# Side-chain changes in a nanobody designed against a bacterial BLUF protein

Target, from a bacterial BLUF domain-containing protein: MHHIIYLSLAVKPFTSEQLEKLLAVARRRNTELAITGILFYGNERFLQVLEGEEEAVRAVYASIKRDPRHQNIITYANKPITQRAFTLP

Starting binder, a 120-residue nanobody (VHH): DVQLVESGGGLVQAGGSLGLSCAASGTIGFILSMGWYRQAPGKQREMVATSLIFGEIKYADSAKGRFTISRDNAKNTVYLQMNSLKPEDTAVYYCNYFILNPEIGARNYWGQGTQVTVSS

A model of the two together, with the target as the first chain:
Amino acid sequence: MHHIIYLSLAVKPFTSEQLEKLLAVARRRNTELAITGILFYGNERFLQVLEGEEEAVRAVYASIKRDPRHQNIITYANKPITQRAFTLP
Amino acid sequence: DVQLVESGGGLVQAGGSLGLSCAASGTIGFILSMGWYRQAPGKQREMVATSLIFGEIKYADSAKGRFTISRDNAKNTVYLQMNSLKPEDTAVYYCNYFILNPEIGARNYWGQGTQVTVSS
């Protein structure tokens, strides 16, 4: 079990509709990869926790880091954990 | 790890006011949310007010317009100002911190609870 925690700055403010679309895509991907976590958005910033198998979490994070819709990404954690804290993808 | 210290509570007449506080100390990571829940006799614990990491605040319908959550980030302290209290507000009030620690993940922390009694 592995987690990644990051903070980033949205390049442009997200509308509620854009956030709903983002969340729907993320939820489907995370469900398929057995990833759980949480995503916060506010003040044009994202804070996200990804939990799952190391290879899956690292691959998803690599894709997230390439996403041009955000910048100034700060990785707060990228390490093994003993158990999940979240139940939802 | 993390320790919570609640204060406030007590007995008050209907229409009165009380303030609750809850300070977190110890190894604090990212505070994802801080807030207040309550449990009346024979009922399930319910959310009263929650303050999220980026400033979004949520209130239960029963609390809107009467209760105000606030926070002092420098002191890692959450407050609940309760005005226009009613007998149905009588309950044990619990503070809750949901804290993300980069070493161990996210954990819920609960206070021991403080009794609020509103007399008619």
């Amino acid at each position: 079990m592995h987690h990644i925690i990051y903070l980033s700055l949205a390049v442009k403010p997200f509308t509620s509709e854009q956030l709903e679309k983002l969340l729907a895509v993320a939820r489907r991907r995370n469900t398929e990869l057995a990833i759980t976590g949480i995503l916060f958005y506010g003040n044009e910033r994202f804070l996200q926790v990804l939990e799952g198998e190391e290879e899956a979490v690292r691959a998803v994070y690599a894709s997230i880091k390439r996403d041009p819709r955000h910048q100034n990404i700060i990785t707060y954690a990228n390490k093994p954990i003993t158990q999940r804290a979240f139940t939802l993808p | 790890d993390v320790q919570l210290v609640e204060s406030g509570g007590g007995l008050v007449q209907a229409g009165g006011s009380l303030g609750l506080s809850c300070a977190a100390s110890g190894t604090i990571g990212f505070i994802l949310s801080m807030g207040w829940y309550r449990q009346a006799p024979g009922k399930q614990r319910e959310m009263v007010a929650t303050s999220l990491i980026f400033g979004e605040i949520k209130y239960a319908d029963s609390a809107k317009g009467r209760f105000t959550i606030s926070r002092d980030n420098a002191k890692n302290t959450v407050y609940l100002q309760m005005n226009s209290l009613k007998p149905e507000d009588t309950a044990v009030y619990y503070c809750n911190y949901f804290i993300l620690n980069p070493e161990i993940g996210a954990r819920n922390y609960w206070g021991q609870g403080t009794q609020v009694t509103v007399s008619s």

The site lies mainly on the target's strands, which contribute H3, I5, L7, F40, Y41, G42, R45, F46, L47, V49, Y76, A77, K79 and P80. Its loops add N43, I81, Q83, A85 and F86. Numbering is sequential along each chain and follows no antibody scheme.

Nothing here is measured experimentally; structures and outcomes alike are computational predictions. In each round a script changes the running best binder, and the variant is carried forward only if it is predicted to be better.

## 1. L100->F

Judged against the running best, L100->F in CDR3 confers diminished predicted binding. A branched aliphatic side chain becomes a larger aromatic one, but neither design can be placed reliably on the target, so contacts offer no explanation.

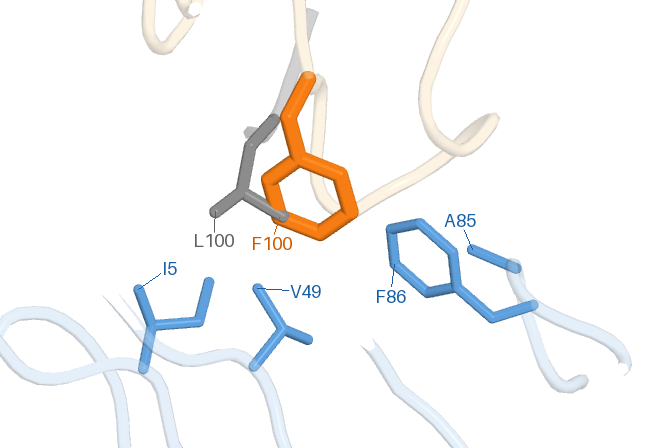
L100->F near target I5, V49, A85 and F86, with the old side chain gray, the new one orange and target residues blue. The close-ups each come from a single predicted structure, whose polar contacts are dashed; only those that persist from model to model count as bonds in the text.

## 2. P102->S

With P102->S in CDR3, predicted binding moves downward. Serine lacks proline's backbone constraint and may loosen the loop, although neither design has a dependable bound structure to support this.

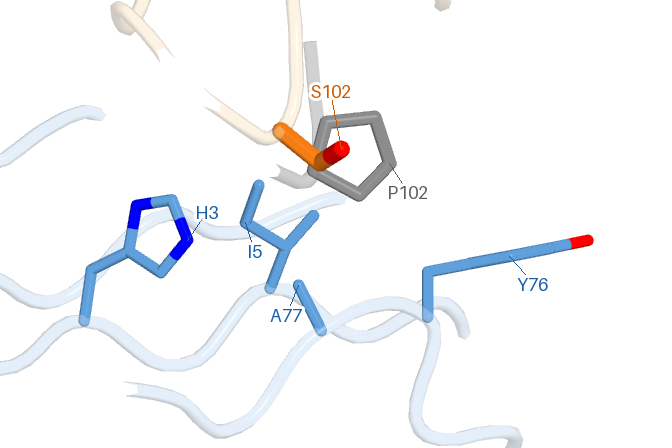
P102->S near target H3, I5, Y76 and A77.

## 3. F98->Y

For predicted binding, F98->Y in CDR3 is harmful. The change adds a polar hydroxyl to the ring. Its surroundings are unknown, since both complexes are uncertain.

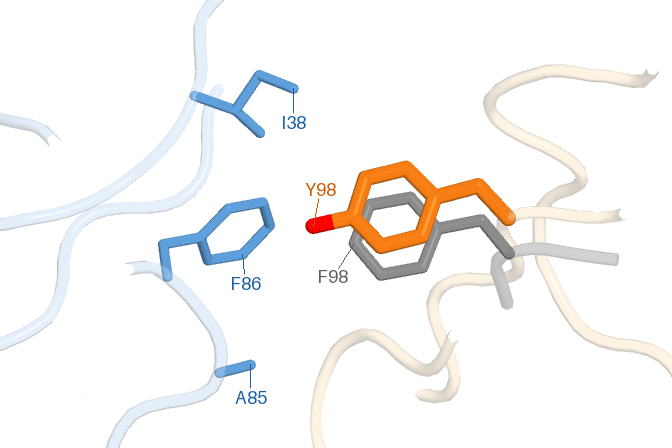
F98->Y beside target I38, A85 and F86.

## 4. I28->S

The outcome of I28->S in CDR1 is a large gain in predicted binding, and the variant becomes the running best. The nanobody can now be placed with some confidence, yet its S28 makes no persistent contact with the target. The effect is presumably indirect: a small polar residue in place of a branched hydrophobic one may let CDR1 adopt a more suitable shape.

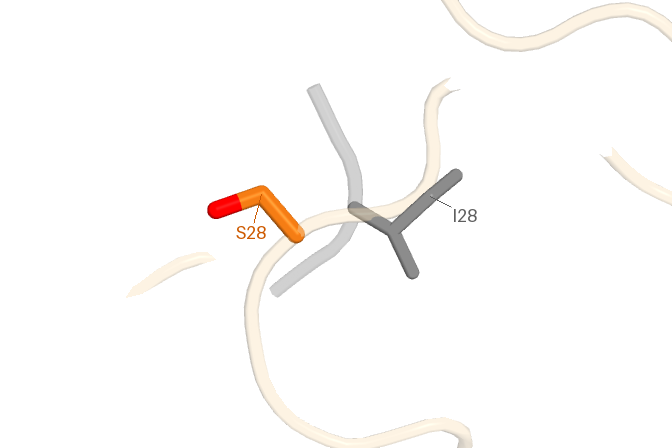
I28->S, with no target residue near enough to draw.

## 5. F98->R, E103->G and A106->I

Taken as a whole, the CDR3 variant with F98->R, E103->G and A106->I is expected to bind far less tightly than the running best. Beforehand, binder F98 and A106 rest against target F86, while binder E103 forms a salt bridge and a backbone hydrogen bond with target K79. Afterwards no reliable complex emerges. Charge or bulk at a nonpolar contact could be responsible, as could removal of the acid.

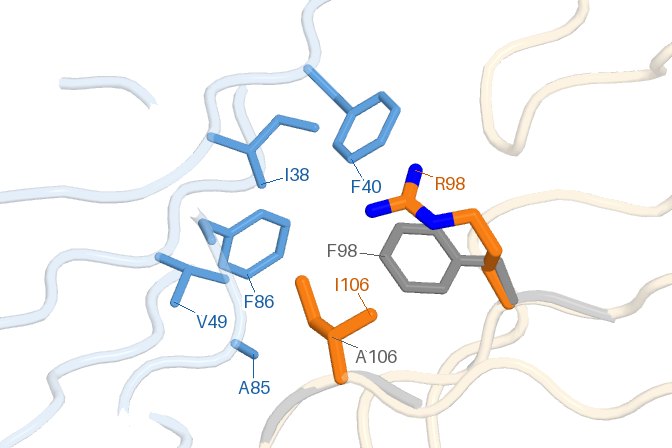
A106->I and F98->R, overlaid on the earlier design's pose, near target F40, V49 and F86.

## 6. F30->M, S33->I and L52->E

It would seem that F30->M and S33->I in CDR1, with L52->E in CDR2, leave predicted affinity higher. All three are carried forward.

Binder M30 keeps the phenylalanine's contacts with target L47 and Y76. Binder I33 and E52 both lie against target F40, whereas their predecessors have no lasting contact. Elsewhere, binder F54 gains target F46 and binder P102 gains target Y76. Isoleucine and the methylene groups of glutamate plausibly cover the target's F40 ring more fully, but no single change can be credited.

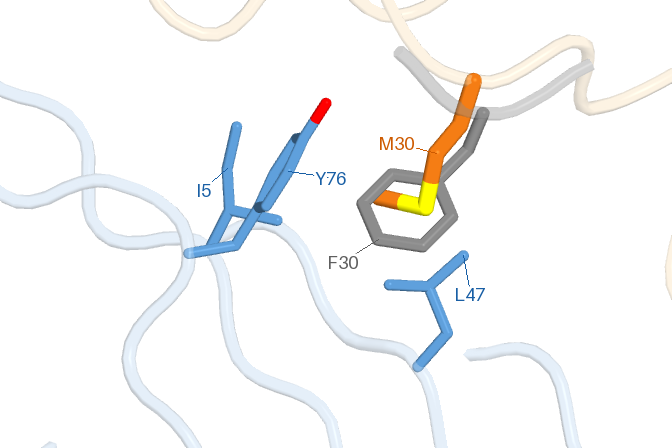
F30->M beside target I5, L47 and Y76.

## 7. L32->M

Against the running best, L32->M in CDR1 confers weaker predicted binding. Leucine contacts target F40, and methionine reaches both F40 and L47, so the contacts do not explain the decline. Leucine's branched, less flexible shape may simply fit better.

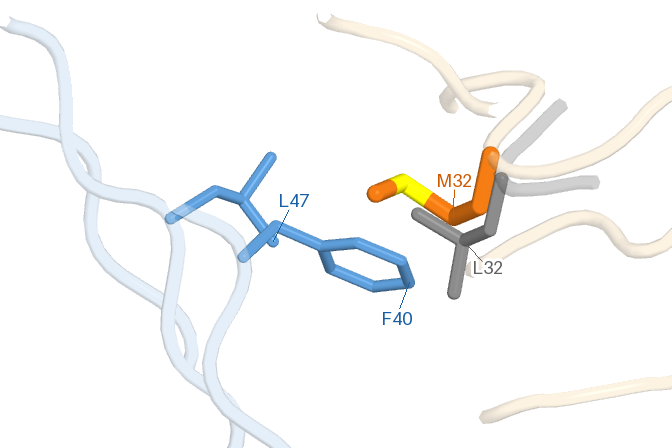
L32->M beside target F40 and L47.

## 8. A106->T

With A106->T in CDR3, computed binding moves sharply downward. Alanine's methyl group sits against target F86, while the threonine variant has no trustworthy placement. The space may be too tight for a branched side chain.

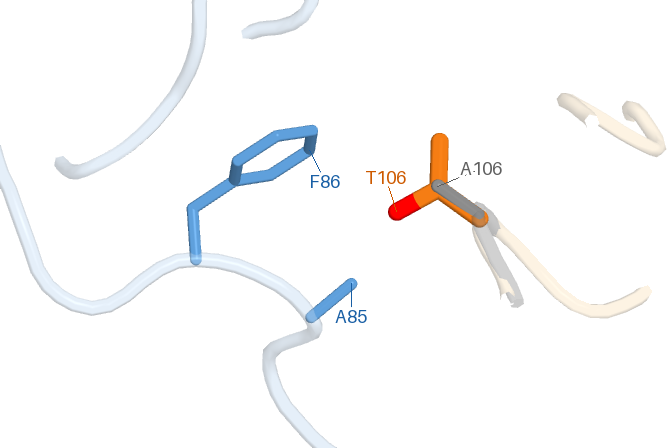
A106->T near target A85 and F86.

## 9. P102->L

For modelled binding, P102->L in CDR3 is very harmful. Leucine preserves proline's contact with target Y76, but the backbone hydrogen bond to target H3 disappears, and binder E103 stops packing against target K79. This suggests that proline shapes the loop in a way that neither leucine nor the earlier serine reproduces.

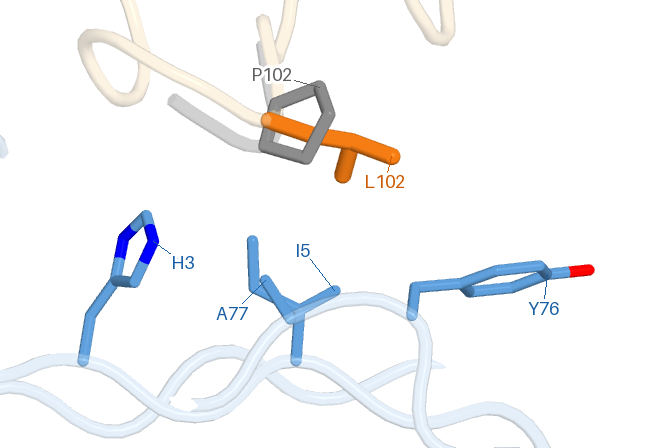
P102->L among target H3, I5, Y76 and A77.

## 10. N101->R

The outcome of N101->R in CDR3 is a loss of predicted binding. Either residue only grazes target H3. Although binder L32 gains target L47, binder E103 loses both its packing and its salt bridge with target K79. The new positive charge may compete for the neighbouring acid or shift the loop.

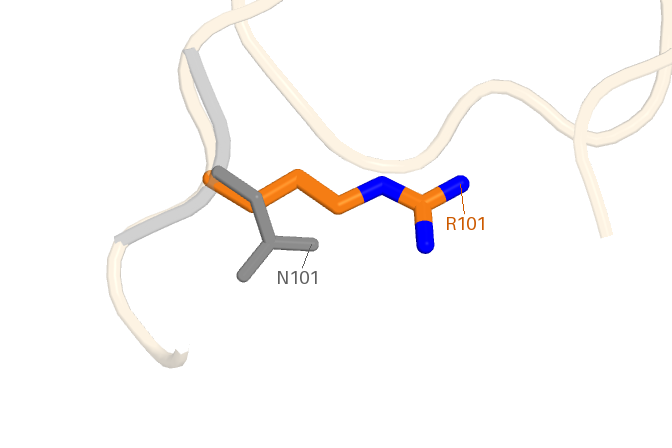
N101->R, with no target residue within drawing range.

## 11. E103->D

Taken alone, E103->D in CDR3 is predicted to give tighter binding than the running best, and it is kept. Aspartate retains the salt bridge with target K79 while giving up glutamate's packing against it. The charge pair thus appears to be what matters, and a shorter side chain may form it at less cost in flexibility.

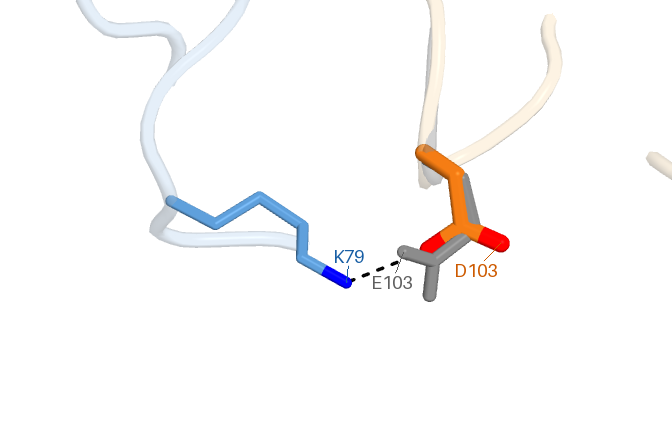
E103->D beside target K79.

## 12. L32->W, I53->R and R107->N

Together, L32->W, I53->R and R107->N, one in each CDR, would seem to leave predicted affinity much lower. In the running best, L32 meets target F40 and L47, I53 meets target F40, and R107 brushes target Q83 and A85. The variant cannot be positioned confidently. Added bulk and charge around target F40 are plausible causes, though the changes are not separated.

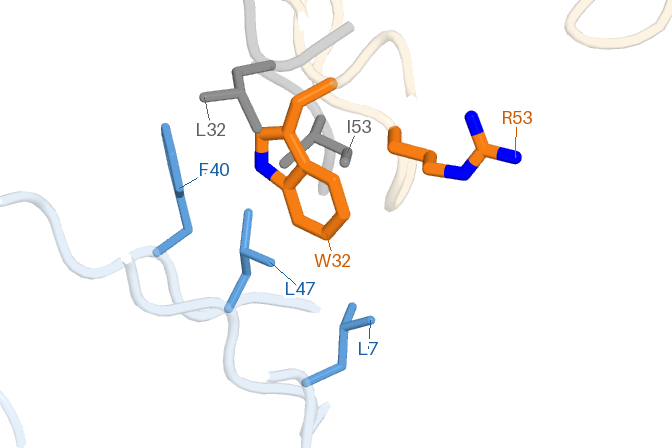
L32->W and I53->R near target L7, F40 and L47.

## 13. M30->W, I53->M and F54->Y

Judged against the running best, M30->W in CDR1 with I53->M and F54->Y in CDR2 confers greatly diminished predicted binding. Binder M30 initially touches target L7, L47 and Y76, and binder I53 touches target F40. Binder F54 lies across target F40, Y41, G42, R45, F46 and L47. The variant has no dependable binding geometry, perhaps because so closely fitted a patch has little room for an indole or an extra hydroxyl.

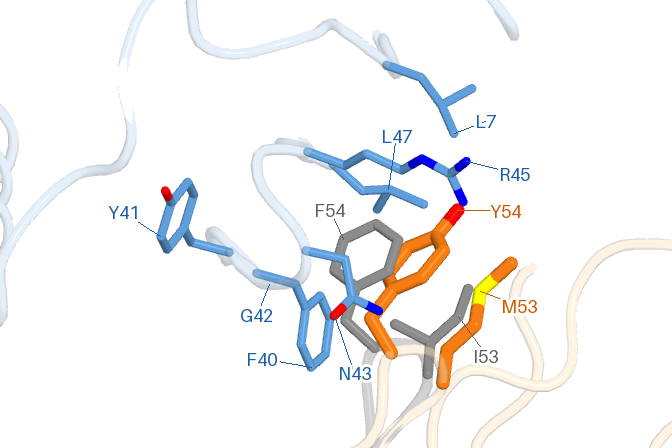
F54->Y and I53->M, overlaid on the earlier design's pose, near target F40, Y41, G42, R45 and L47.

## 14. G29->Y, E52->R and P102->E

With G29->Y in CDR1, E52->R in CDR2 and P102->E in CDR3, predicted binding falls steeply. Binder position 29 loses its faint contact with target Y76, while R52 still lies against target F40 despite the reversed charge. Binder E102 keeps the backbone hydrogen bond to target H3 but loses proline's packing with target Y76. Replacing both a glycine and a proline may reshape the loops, but the individual effects are unresolved.

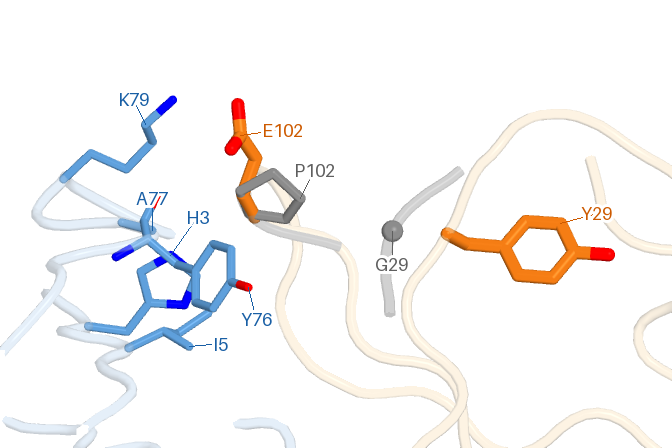
P102->E and G29->Y near target H3, Y76 and K79.

## 15. A106->I

For predicted binding, A106->I in CDR3 is severely harmful. Alanine's contact with target F86 gives way to an uncertain complex, so this part of round 5 is damaging by itself. Since polar threonine and nonpolar isoleucine fare alike, size or branching is the likelier cause.

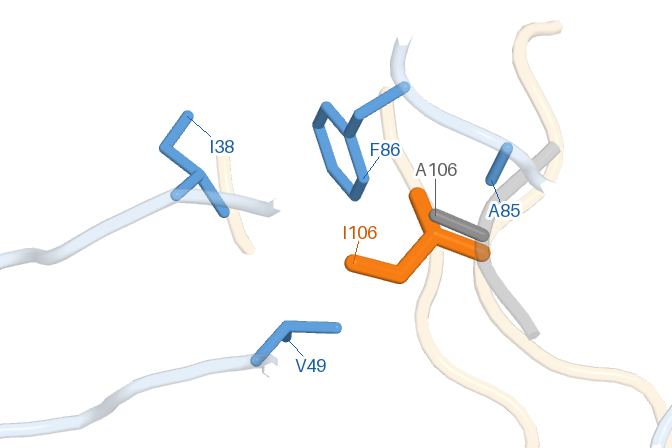
A106->I among target I38, V49, A85 and F86.

## 16. L100->P

The outcome of L100->P in CDR3 is a large loss of computed binding. Leucine engages target I5 and V49, whereas proline touches target Y76 instead. Proline probably lacks the reach for that aliphatic patch and may bend the loop. Together with round 1, this suggests that shape matters here as well as hydrophobicity.

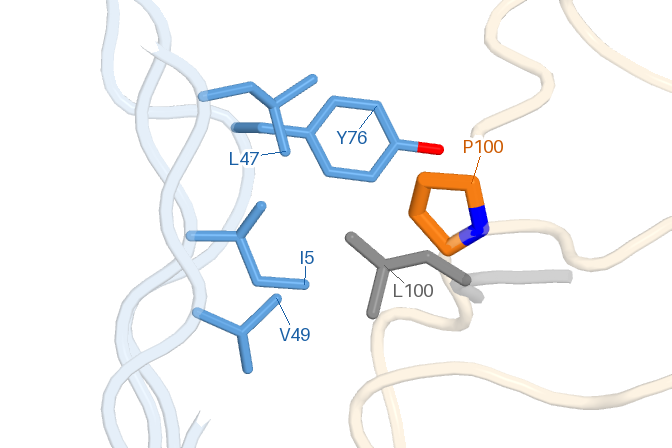
L100->P near target I5, L47, V49 and Y76.

## 17. L32->Y

Taken alone, L32->Y in CDR1 is expected to make binding much weaker than in the running best. Tyrosine keeps leucine's contacts with target F40 and L47, but its neighbours rearrange. Binder F98 gains target F40, and binder L100 gains target L47 and a backbone hydrogen bond to target Y76. Meanwhile, binder M30 loses target L7 and L47, and binder E52 loses target F40. The ring seems to displace packing that the new contacts cannot replace.

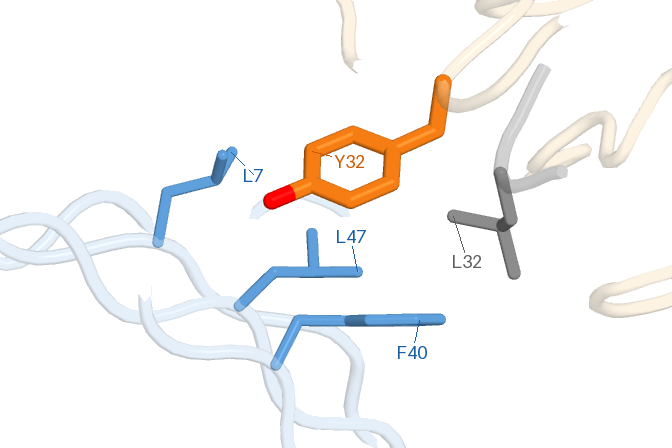
L32->Y beside target L7, F40 and L47.

## 18. F98->Y

It would seem that F98->Y, now made in the current running best, leaves predicted affinity far lower. Both rings contact target F86, so the contacts alone give no reason. The direction matches round 3, and one possibility is that this CDR3 position buries the hydroxyl without a hydrogen-bond partner.

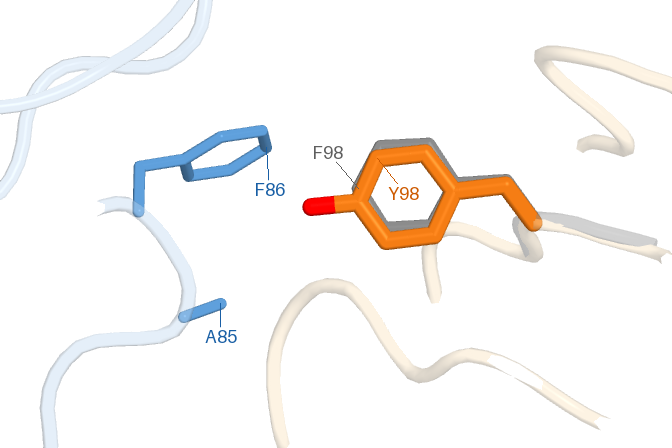
F98->Y near target A85 and F86.

## 19. F98->G, N101->S and G105->I

Judged against the running best, the CDR3 combination of F98->G, N101->S and G105->I confers much poorer predicted binding. Originally, binder F98 lies against target F86, while binder N101 and G105 skim target H3. The variant finds no convincing placement. Removing the aromatic ring may be responsible, though moving a glycine within the loop could also contribute.

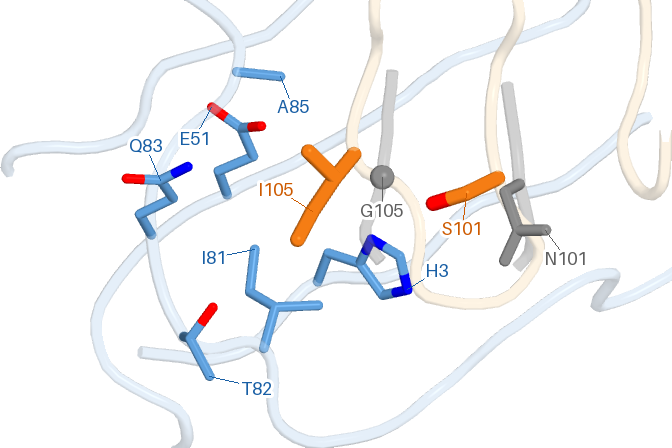
G105->I and N101->S, overlaid on the earlier design's pose, near target H3, I81, Q83 and A85.

## The final design and what the target favors

The best design overall is the variant from round 11: DVQLVESGGGLVQAGGSLGLSCAASGTSGMILIMGWYRQAPGKQREMVATSEIFGEIKYADSAKGRFTISRDNAKNTVYLQMNSLKPEDTAVYYCNYFILNPDIGARNYWGQGTQVTVSS

It carries I28->S, F30->M, S33->I, L52->E and E103->D. Its predicted binding is far better than that of the starting design, and its modelled interface is moderately confident.

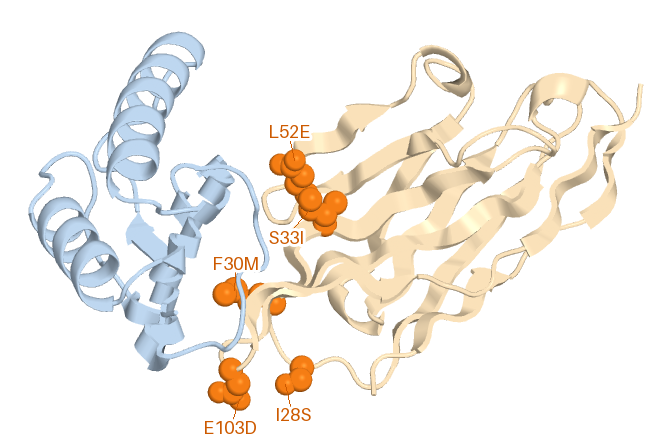
The final complex, with the target pale blue, the binder pale orange and side chains that differ from the start as orange spheres.

The predictions favor a closely fitted, largely nonpolar cover for target F40 and L47. The binder supplies it with methionine at 30, leucine at 32, isoleucines at 33 and 53, glutamate at 52 and a broadly contacting phenylalanine at 54. Of these, only position 32 is tested alone, and leucine is preferred to methionine and tyrosine. At binder position 28, serine is strongly favored over isoleucine despite lacking a stable contact.

In CDR3, the predictions favor F98 and a small A106 against target F86, L100 against target I5 and V49, and P102 beside target H3 and Y76. A short acid at binder position 103 pairs with target K79. They argue against a hydroxyl on the ring at binder position 98, branched side chains at 106, arginine at 101, and the tested replacements of L100 and P102. Extra bulk is best avoided where side chains already fit, even when it brings new contacts.